# An antibody Fv against a bacterial restriction endonuclease

The target is a bacterial restriction endonuclease, whose residues carry no prefix: MVSLNPYEFQDLIAFLLDGMGYHISEVAQKGPDGGVDIIAYTDPLGAQQPRILVQVKHKPETSIPPAEIQQLAGAMKRPSDVGIFATSGNFSSNAKKEARNSGQHIELIDFGRLIDLWQEHYQDLSDEQKNILPLHPIYFLGSNE

The starting Fv has heavy (H:) and light (L:) chains, each numbered sequentially: VH: EVQLVESGGGLIQPGGSLRLSCAASGFTVSSYYMSWVRQAPGKGLEWVSVITLTGTTNYADSVKGRFTISRDNSKNTLYLQMSSLRAEDTAVYYCARDPSRDSGYWGQGTMVTVSS VL: DIQMTQSPFTLSASVGDRVTITCRASQSVGSFLNWYQQKPGKAPKLLIYAASKLESGVPSRFSGSESGTDFTLTISSLQPEDFATYYCQQTYTLRYTFGQGTKVEIK

Every structure and every verdict on binding here comes from prediction, and none has been measured.

## H:Tyr33 and the CDR1 loops

The first step puts lysine in place of H:Tyr33, isoleucine in place of L:Thr91 and phenylalanine in place of L:Tyr92. H:Tyr33 lies against Tyr7, Glu8 and Asp11 of a target helix, hydrogen bonding to Asp11 and to the backbone of Tyr7 and Glu8. The backbone of L:Thr91 bonds to Asn5, and L:Tyr92 rests on Pro6. The variant is predicted to bind far worse, so the starting design remains the parent sequence, on which the next edits are made. No reliable pose emerges. A charged lysine may sit poorly where a ring covered the helix, but its effect cannot be separated from the others.

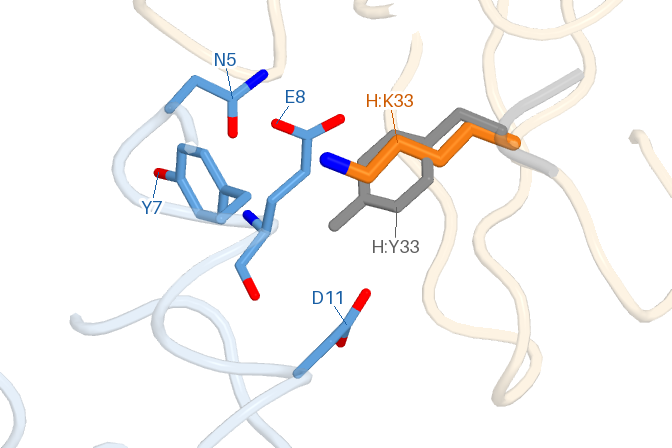
Lysine in place of H:Tyr33, laid onto the parent's pose, with the old side chain gray, the new one orange and target residues Asn5, Tyr7, Glu8 and Asp11 blue. Dashes in these pictures mark polar contacts in a single prediction; the discussion ignores those that don't recur across predictions.

The next step tries methionine in place of H:Tyr33 alone, removing the same ring and hydroxyl from the helix. Predicted binding is about the same, and the parent sequence stands. Methionine keeps only the packing against Glu8. Elsewhere, H:Ser31 gains hydrogen bonds to Glu128 and Asn131, the H:Thr54 backbone bonds to Asp11, and L:Thr91 lets go of Asn5. The tyrosine's hydrogen bonds thus appear dispensable, perhaps because its neighbours compensate.

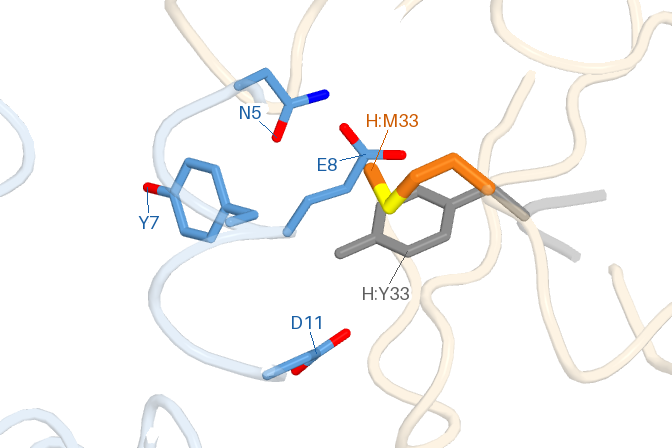
Methionine in place of H:Tyr33, beside target residues Asn5, Tyr7, Glu8 and Asp11.

Isoleucine then goes in place of both H:Ser31, which only grazes Glu128 and Asn131, and L:Phe32, which lies against Leu4 and Asn5. This pair is predicted to bind far worse and is dropped. Without a dependable pose the cause is uncertain: a branched side chain may be a poor substitute for the flat ring, or may suit the serine's polar surroundings badly.

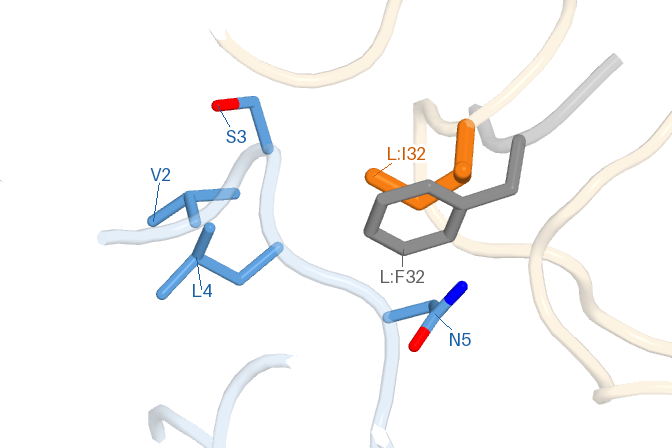
Isoleucine in place of L:Phe32, near target residues Ser3, Leu4 and Asn5.

## CDR-H2, from Asp11 to the Val27 strand

H:Thr54 hydrogen bonds to Asp11 and presses against both Asp11 and Phe15. The following step puts valine in its place, along with isoleucine in place of H:Thr52, which brushes Asp11, and proline in place of L:Leu94, which contacts Tyr7. The prediction is for far worse binding, with no trustworthy arrangement of the complex, and the parent sequence is kept. Valine has threonine's shape without its hydroxyl, so it may leave the Asp11 carboxylate short of a partner, although either companion edit could also be responsible.

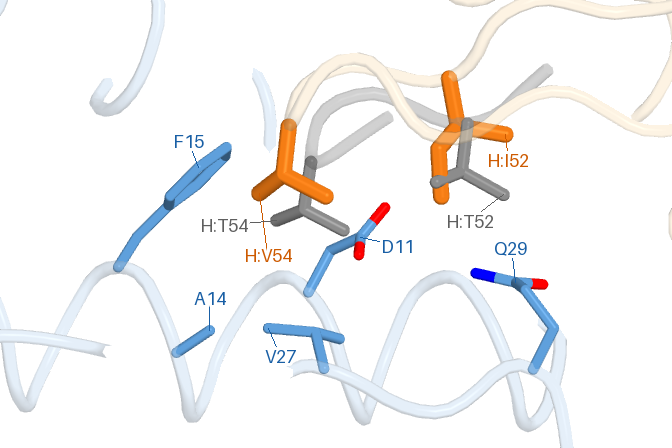
Valine in place of H:Thr54 and isoleucine in place of H:Thr52, with target residues Asp11, Ala14, Phe15 and Val27.

Another step tries histidine in place of H:Thr54, glutamine in place of H:Asn58 and tyrosine in place of H:Ser100. The original residues hydrogen bond to Asp11, Gln29 and Glu8, respectively. This variant is also predicted to bind far worse and is set aside. Its contacts cannot be read with confidence, but every replacement is larger than the residue it displaces, which makes crowding plausible.

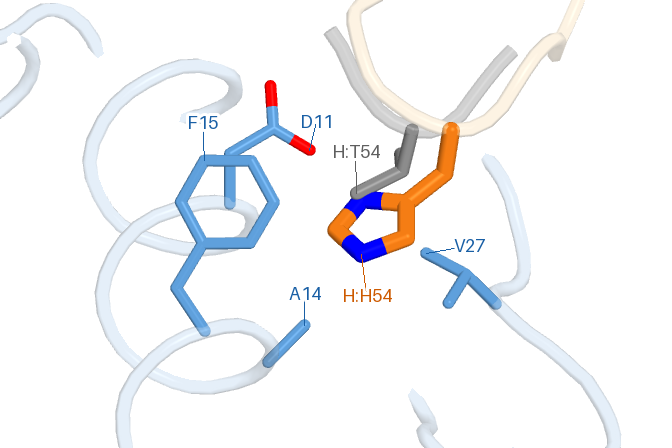
Histidine in place of H:Thr54, among target residues Asp11, Ala14, Phe15 and Val27.

Next come arginine in place of H:Ser31, at the fringe of Glu128 and Asn131, and lysine in place of H:Thr54, the partner of Asp11 and Phe15. Modelled binding is far worse, and neither edit is retained. No credible pose results, even though both positive charges are introduced near acidic residues. Opposite charges help only when the geometry allows, and lysine may be too long for the threonine's site.

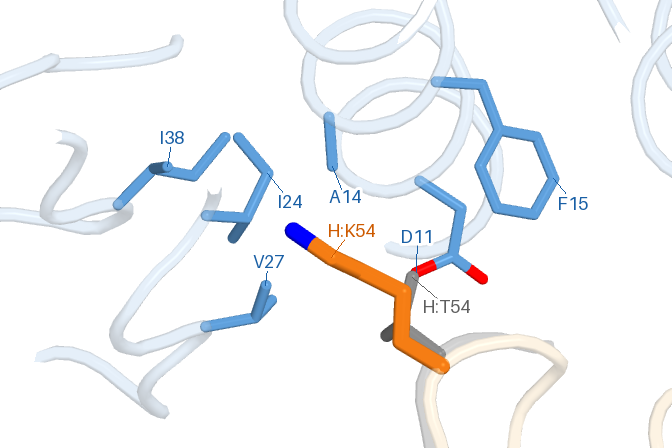
Lysine in place of H:Thr54, laid onto the parent's pose near target residues Asp11, Ala14, Phe15 and Val27.

A single edit follows: valine in place of H:Thr56, which hydrogen bonds to the backbone of Val27. The variant is predicted to bind better and becomes the parent sequence. Valine lies along Val27, Ala28 and Gln29, suggesting that this stretch rewards nonpolar packing more than a hydrogen bond that must compete with water. Other contacts shift too. H:Ser31 bonds to Glu128 and the L:Thr91 backbone to Tyr7, while H:Leu53 loses its backbone bond to Asp11 and its contact with Ile132, and H:Arg101 leaves Leu4.

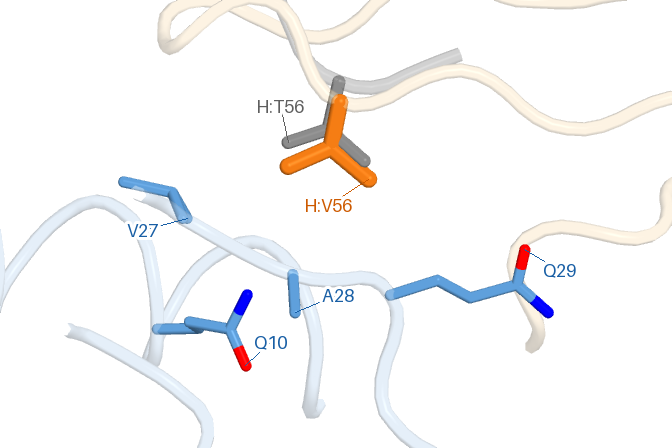
Valine in place of H:Thr56, alongside target residues Val27, Ala28 and Gln29.

## The light chain, from Ser3 to Tyr7

In CDR-L3, the next step puts tryptophan in place of L:Tyr92, which rests on Pro6, and phenylalanine in place of L:Tyr96, which hydrogen bonds to Tyr7. Better binding is predicted, and both edits join the parent sequence. The tryptophan covers Asn5 as well as Pro6, the phenylalanine packs against Tyr7, and the bond from H:Ser31 to Glu128 disappears. Broader nonpolar contact is the likely benefit, though neither ring is tested alone.

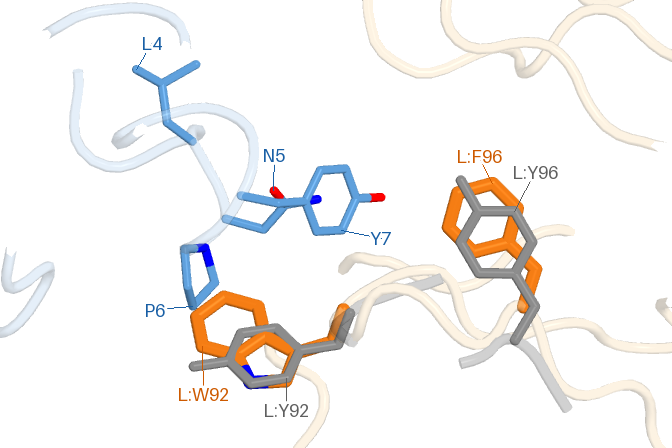
Tryptophan in place of L:Tyr92 and phenylalanine in place of L:Tyr96, with target residues Leu4, Asn5, Pro6 and Tyr7.

The step after that combines phenylalanine in place of H:Val56, serine in place of L:Phe32 and tyrosine in place of L:Leu94. In the parent sequence, H:Val56 spans Val27 to Gln29, L:Phe32 covers Ser3 to Asn5, and L:Leu94 touches Tyr7 and Gln29. The combination is predicted to bind far worse and is discarded, with no convincing placement on the target. It may overfill the valine and leucine sites while stripping useful surface from L:32.

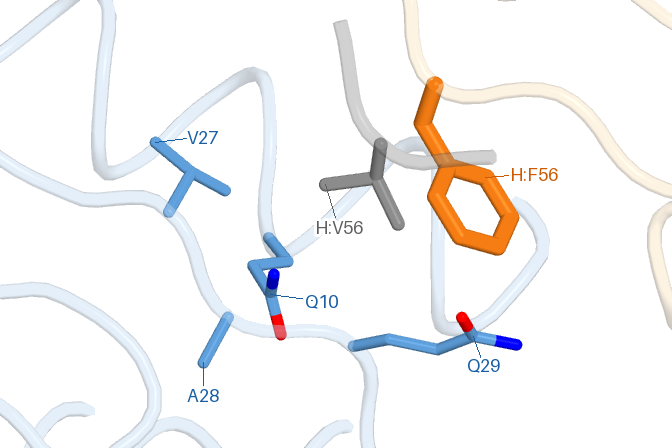
Phenylalanine in place of H:Val56, near target residues Val27, Ala28 and Gln29.

## H:58 and the CDR3 loops

Tyrosine now goes in place of H:Asn58, which by this point makes only glancing contact with Gln29, and glutamate in place of H:Asp98, which has no lasting contact with the target. Predicted binding is worse, leaving the parent sequence unchanged. The tyrosine packs against Tyr7 and Gln29 and bonds to the Lys30 backbone, and H:Tyr33 and H:Leu53 recover hydrogen bonds to the helix. However, H:Ser100 loses Glu8, and L:Thr91 and L:Phe96 lose their contacts with Tyr7. The longer glutamate might disturb CDR-H3, or the new ring might fit poorly beside this version of CDR-L3.

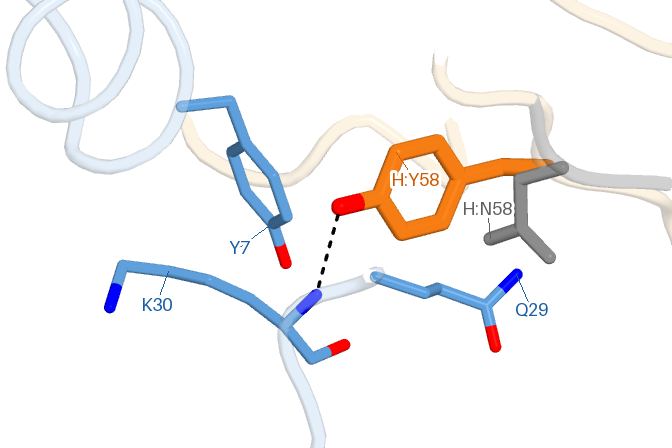
Tyrosine in place of H:Asn58, with target residues Tyr7, Gln29 and Lys30.

H:Arg101 forms a salt bridge with Glu8, bonds to the Asn131 backbone and leans on Ile132. The next step puts histidine in its place, with valine in place of L:Thr91, whose backbone bonds to Asn5 and Tyr7, and phenylalanine in place of L:Leu94, which touches Tyr7 and Gln29. The result is predicted to bind far worse and is not carried forward. Histidine hydrogen bonds to Glu8 but no longer reaches Asn131 or Ile132. L:Val91 holds only Asn5, L:Phe94 touches only Tyr7, and L:Phe96 comes away from Tyr7, although H:Tyr33 regains a bond to that residue's backbone. Both the loss of arginine's reach and a disturbed CDR-L3 may contribute.

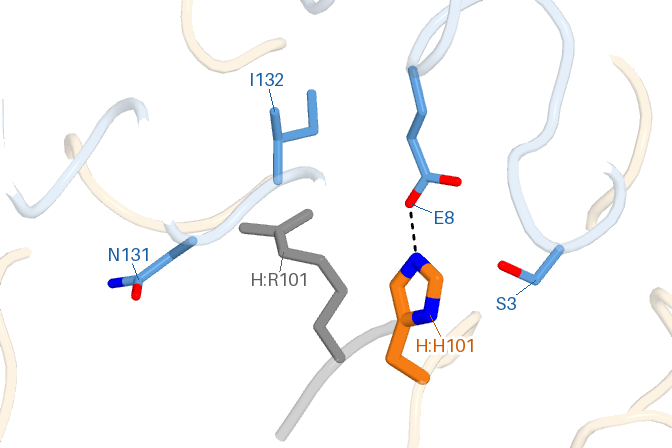
Histidine in place of H:Arg101, with target residues Ser3, Glu8, Asn131 and Ile132.

Tyrosine in place of H:Asn58, at the edge of Gln29, is then tried with valine in place of L:Leu94 and proline in place of L:Arg95. The leucine contacts Tyr7 and Gln29, while the arginine has no persistent partner on the target. This design is predicted to bind far better and becomes the parent sequence. H:Tyr58 again packs against Tyr7 and Gln29 and bonds to the Lys30 backbone, and H:Tyr33 and H:Leu53 again recover their bonds to the helix. L:Val94 rests on Tyr7 and makes a backbone hydrogen bond to it, as L:Thr91 gives up its own. L:Pro95 makes no regular contact.

Because the tyrosine's contacts match those in its earlier step, the difference probably lies in the accompanying edits. The smaller valine may leave room for the ring, proline may steady CDR-L3, and keeping H:Asp98 may also matter.

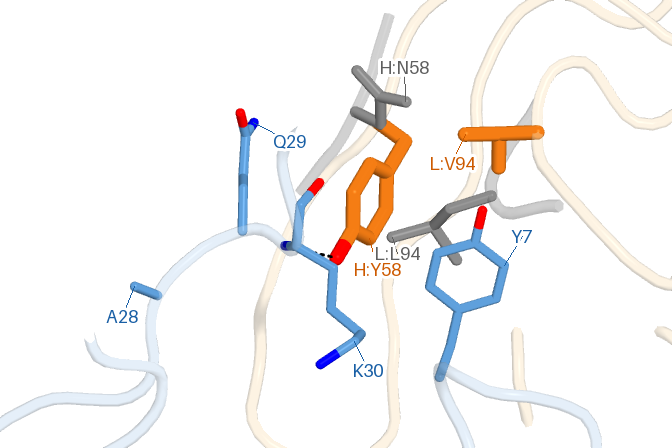
Tyrosine in place of H:Asn58 and valine in place of L:Leu94, around target residues Tyr7, Gln29 and Lys30.

Tryptophan in place of H:Tyr58 changes only the residue that now meets Tyr7, Gln29 and the Lys30 backbone. The prediction is for worse binding, so tyrosine stays. Tryptophan preserves the packing but loses the hydrogen bond to Lys30. This suggests that the tyrosine hydroxyl contributes, although the bulkier ring could carry a cost of its own.

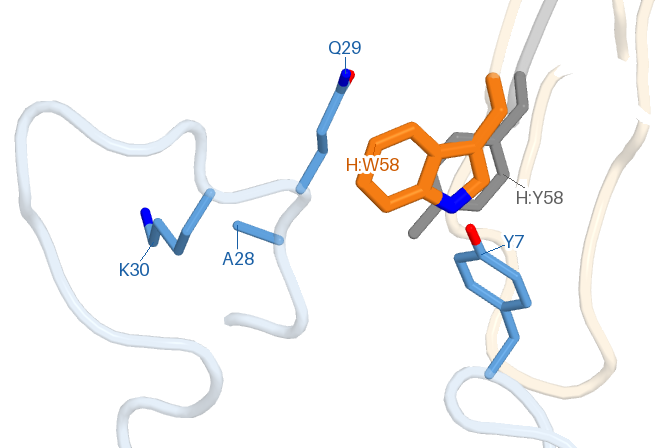
Tryptophan in place of H:Tyr58, beside target residues Tyr7, Gln29 and Lys30.

## Polar contacts of the heavy chain

A further step places asparagine at both H:Ser30 and H:Tyr33, with threonine in place of H:Arg101. H:Ser30 bonds to Glu128, H:Tyr33 engages Tyr7, Glu8 and Asp11, and H:Arg101 now bonds to the backbone of Asn131 and Ile132. The variant is predicted to bind worse and is left behind. The asparagines only skim the target, the threonine has no stable contact, and H:Leu53 stops packing against Asp11. The substitutions appear to thin the interface, and a new bond from L:Thr93 to Tyr7 does not seem to make up for it.

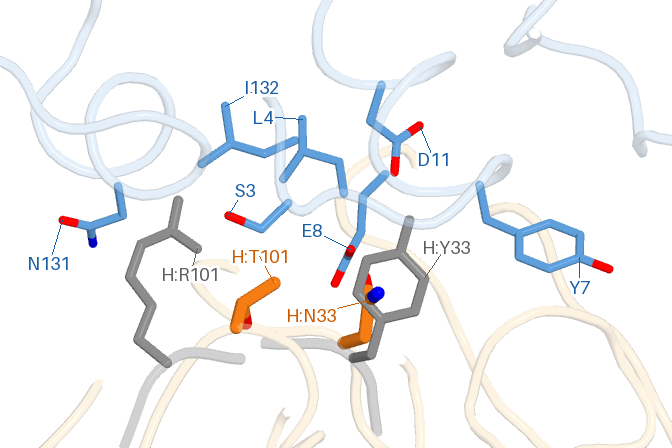
Asparagine in place of H:Tyr33 and threonine in place of H:Arg101, with target residues Tyr7, Glu8, Asp11, Asn131 and Ile132.

Serine in place of H:Thr57 trims a methyl group from a residue whose backbone hydrogen bonds to Gln29. Predicted binding is essentially unchanged, and the parent sequence keeps threonine. Serine makes the same bond, as expected of a contact that does not use the side chain.

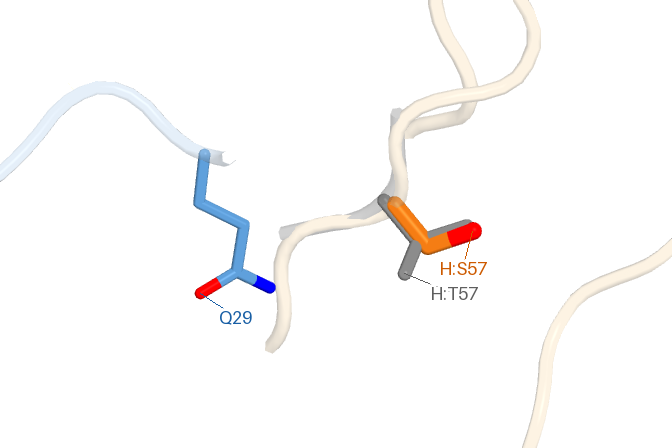
Serine in place of H:Thr57, next to target residue Gln29.

## The interface as a whole

The best design carries H:Val56, H:Tyr58, L:Trp92, L:Val94, L:Pro95 and L:Phe96, and is predicted to bind far better than the start: VH: EVQLVESGGGLIQPGGSLRLSCAASGFTVSSYYMSWVRQAPGKGLEWVSVITLTGVTYYADSVKGRFTISRDNSKNTLYLQMSSLRAEDTAVYYCARDPSRDSGYWGQGTMVTVSS VL: DIQMTQSPFTLSASVGDRVTITCRASQSVGSFLNWYQQKPGKAPKLLIYAASKLESGVPSRFSGSESGTDFTLTISSLQPEDFATYYCQQTWTVPFTFGQGTKVEIK

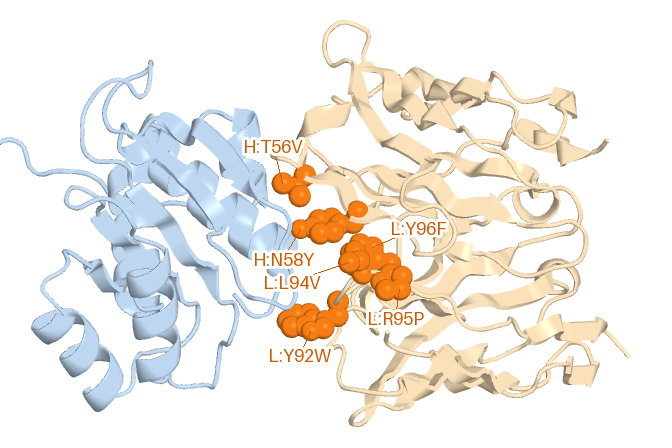
The whole final complex, with the target pale blue, the binder pale orange and the side chains that differ from the start as orange spheres.

The predictions favor a binder that covers Ser3 to Tyr7 with aromatic and compact nonpolar side chains: L:Phe32 and L:Trp92 along the approach to Tyr7, and L:Val94, L:Phe96 and H:Tyr58 around it, with L:Pro95 as possible support. These light-chain preferences rest on grouped edits. Single edits give firmer evidence for a small nonpolar residue at H:56, against Val27 to Gln29, and for tyrosine over tryptophan at H:58, where it reaches the Lys30 backbone.

Among the polar contacts, the predictions favor keeping a small hydroxyl-bearing residue at H:54 for Asp11 and a long arginine at H:101 for Asn131 and Ile132. H:33 accepts tyrosine or methionine, and H:57 threonine or serine. They disfavor designs with lysine or asparagine at H:33, valine or larger residues at H:54, shorter residues at H:101, aromatic rings at H:56 or L:94, or no ring at L:32. Each of those edits appears only in combination with others, so its individual cost remains uncertain.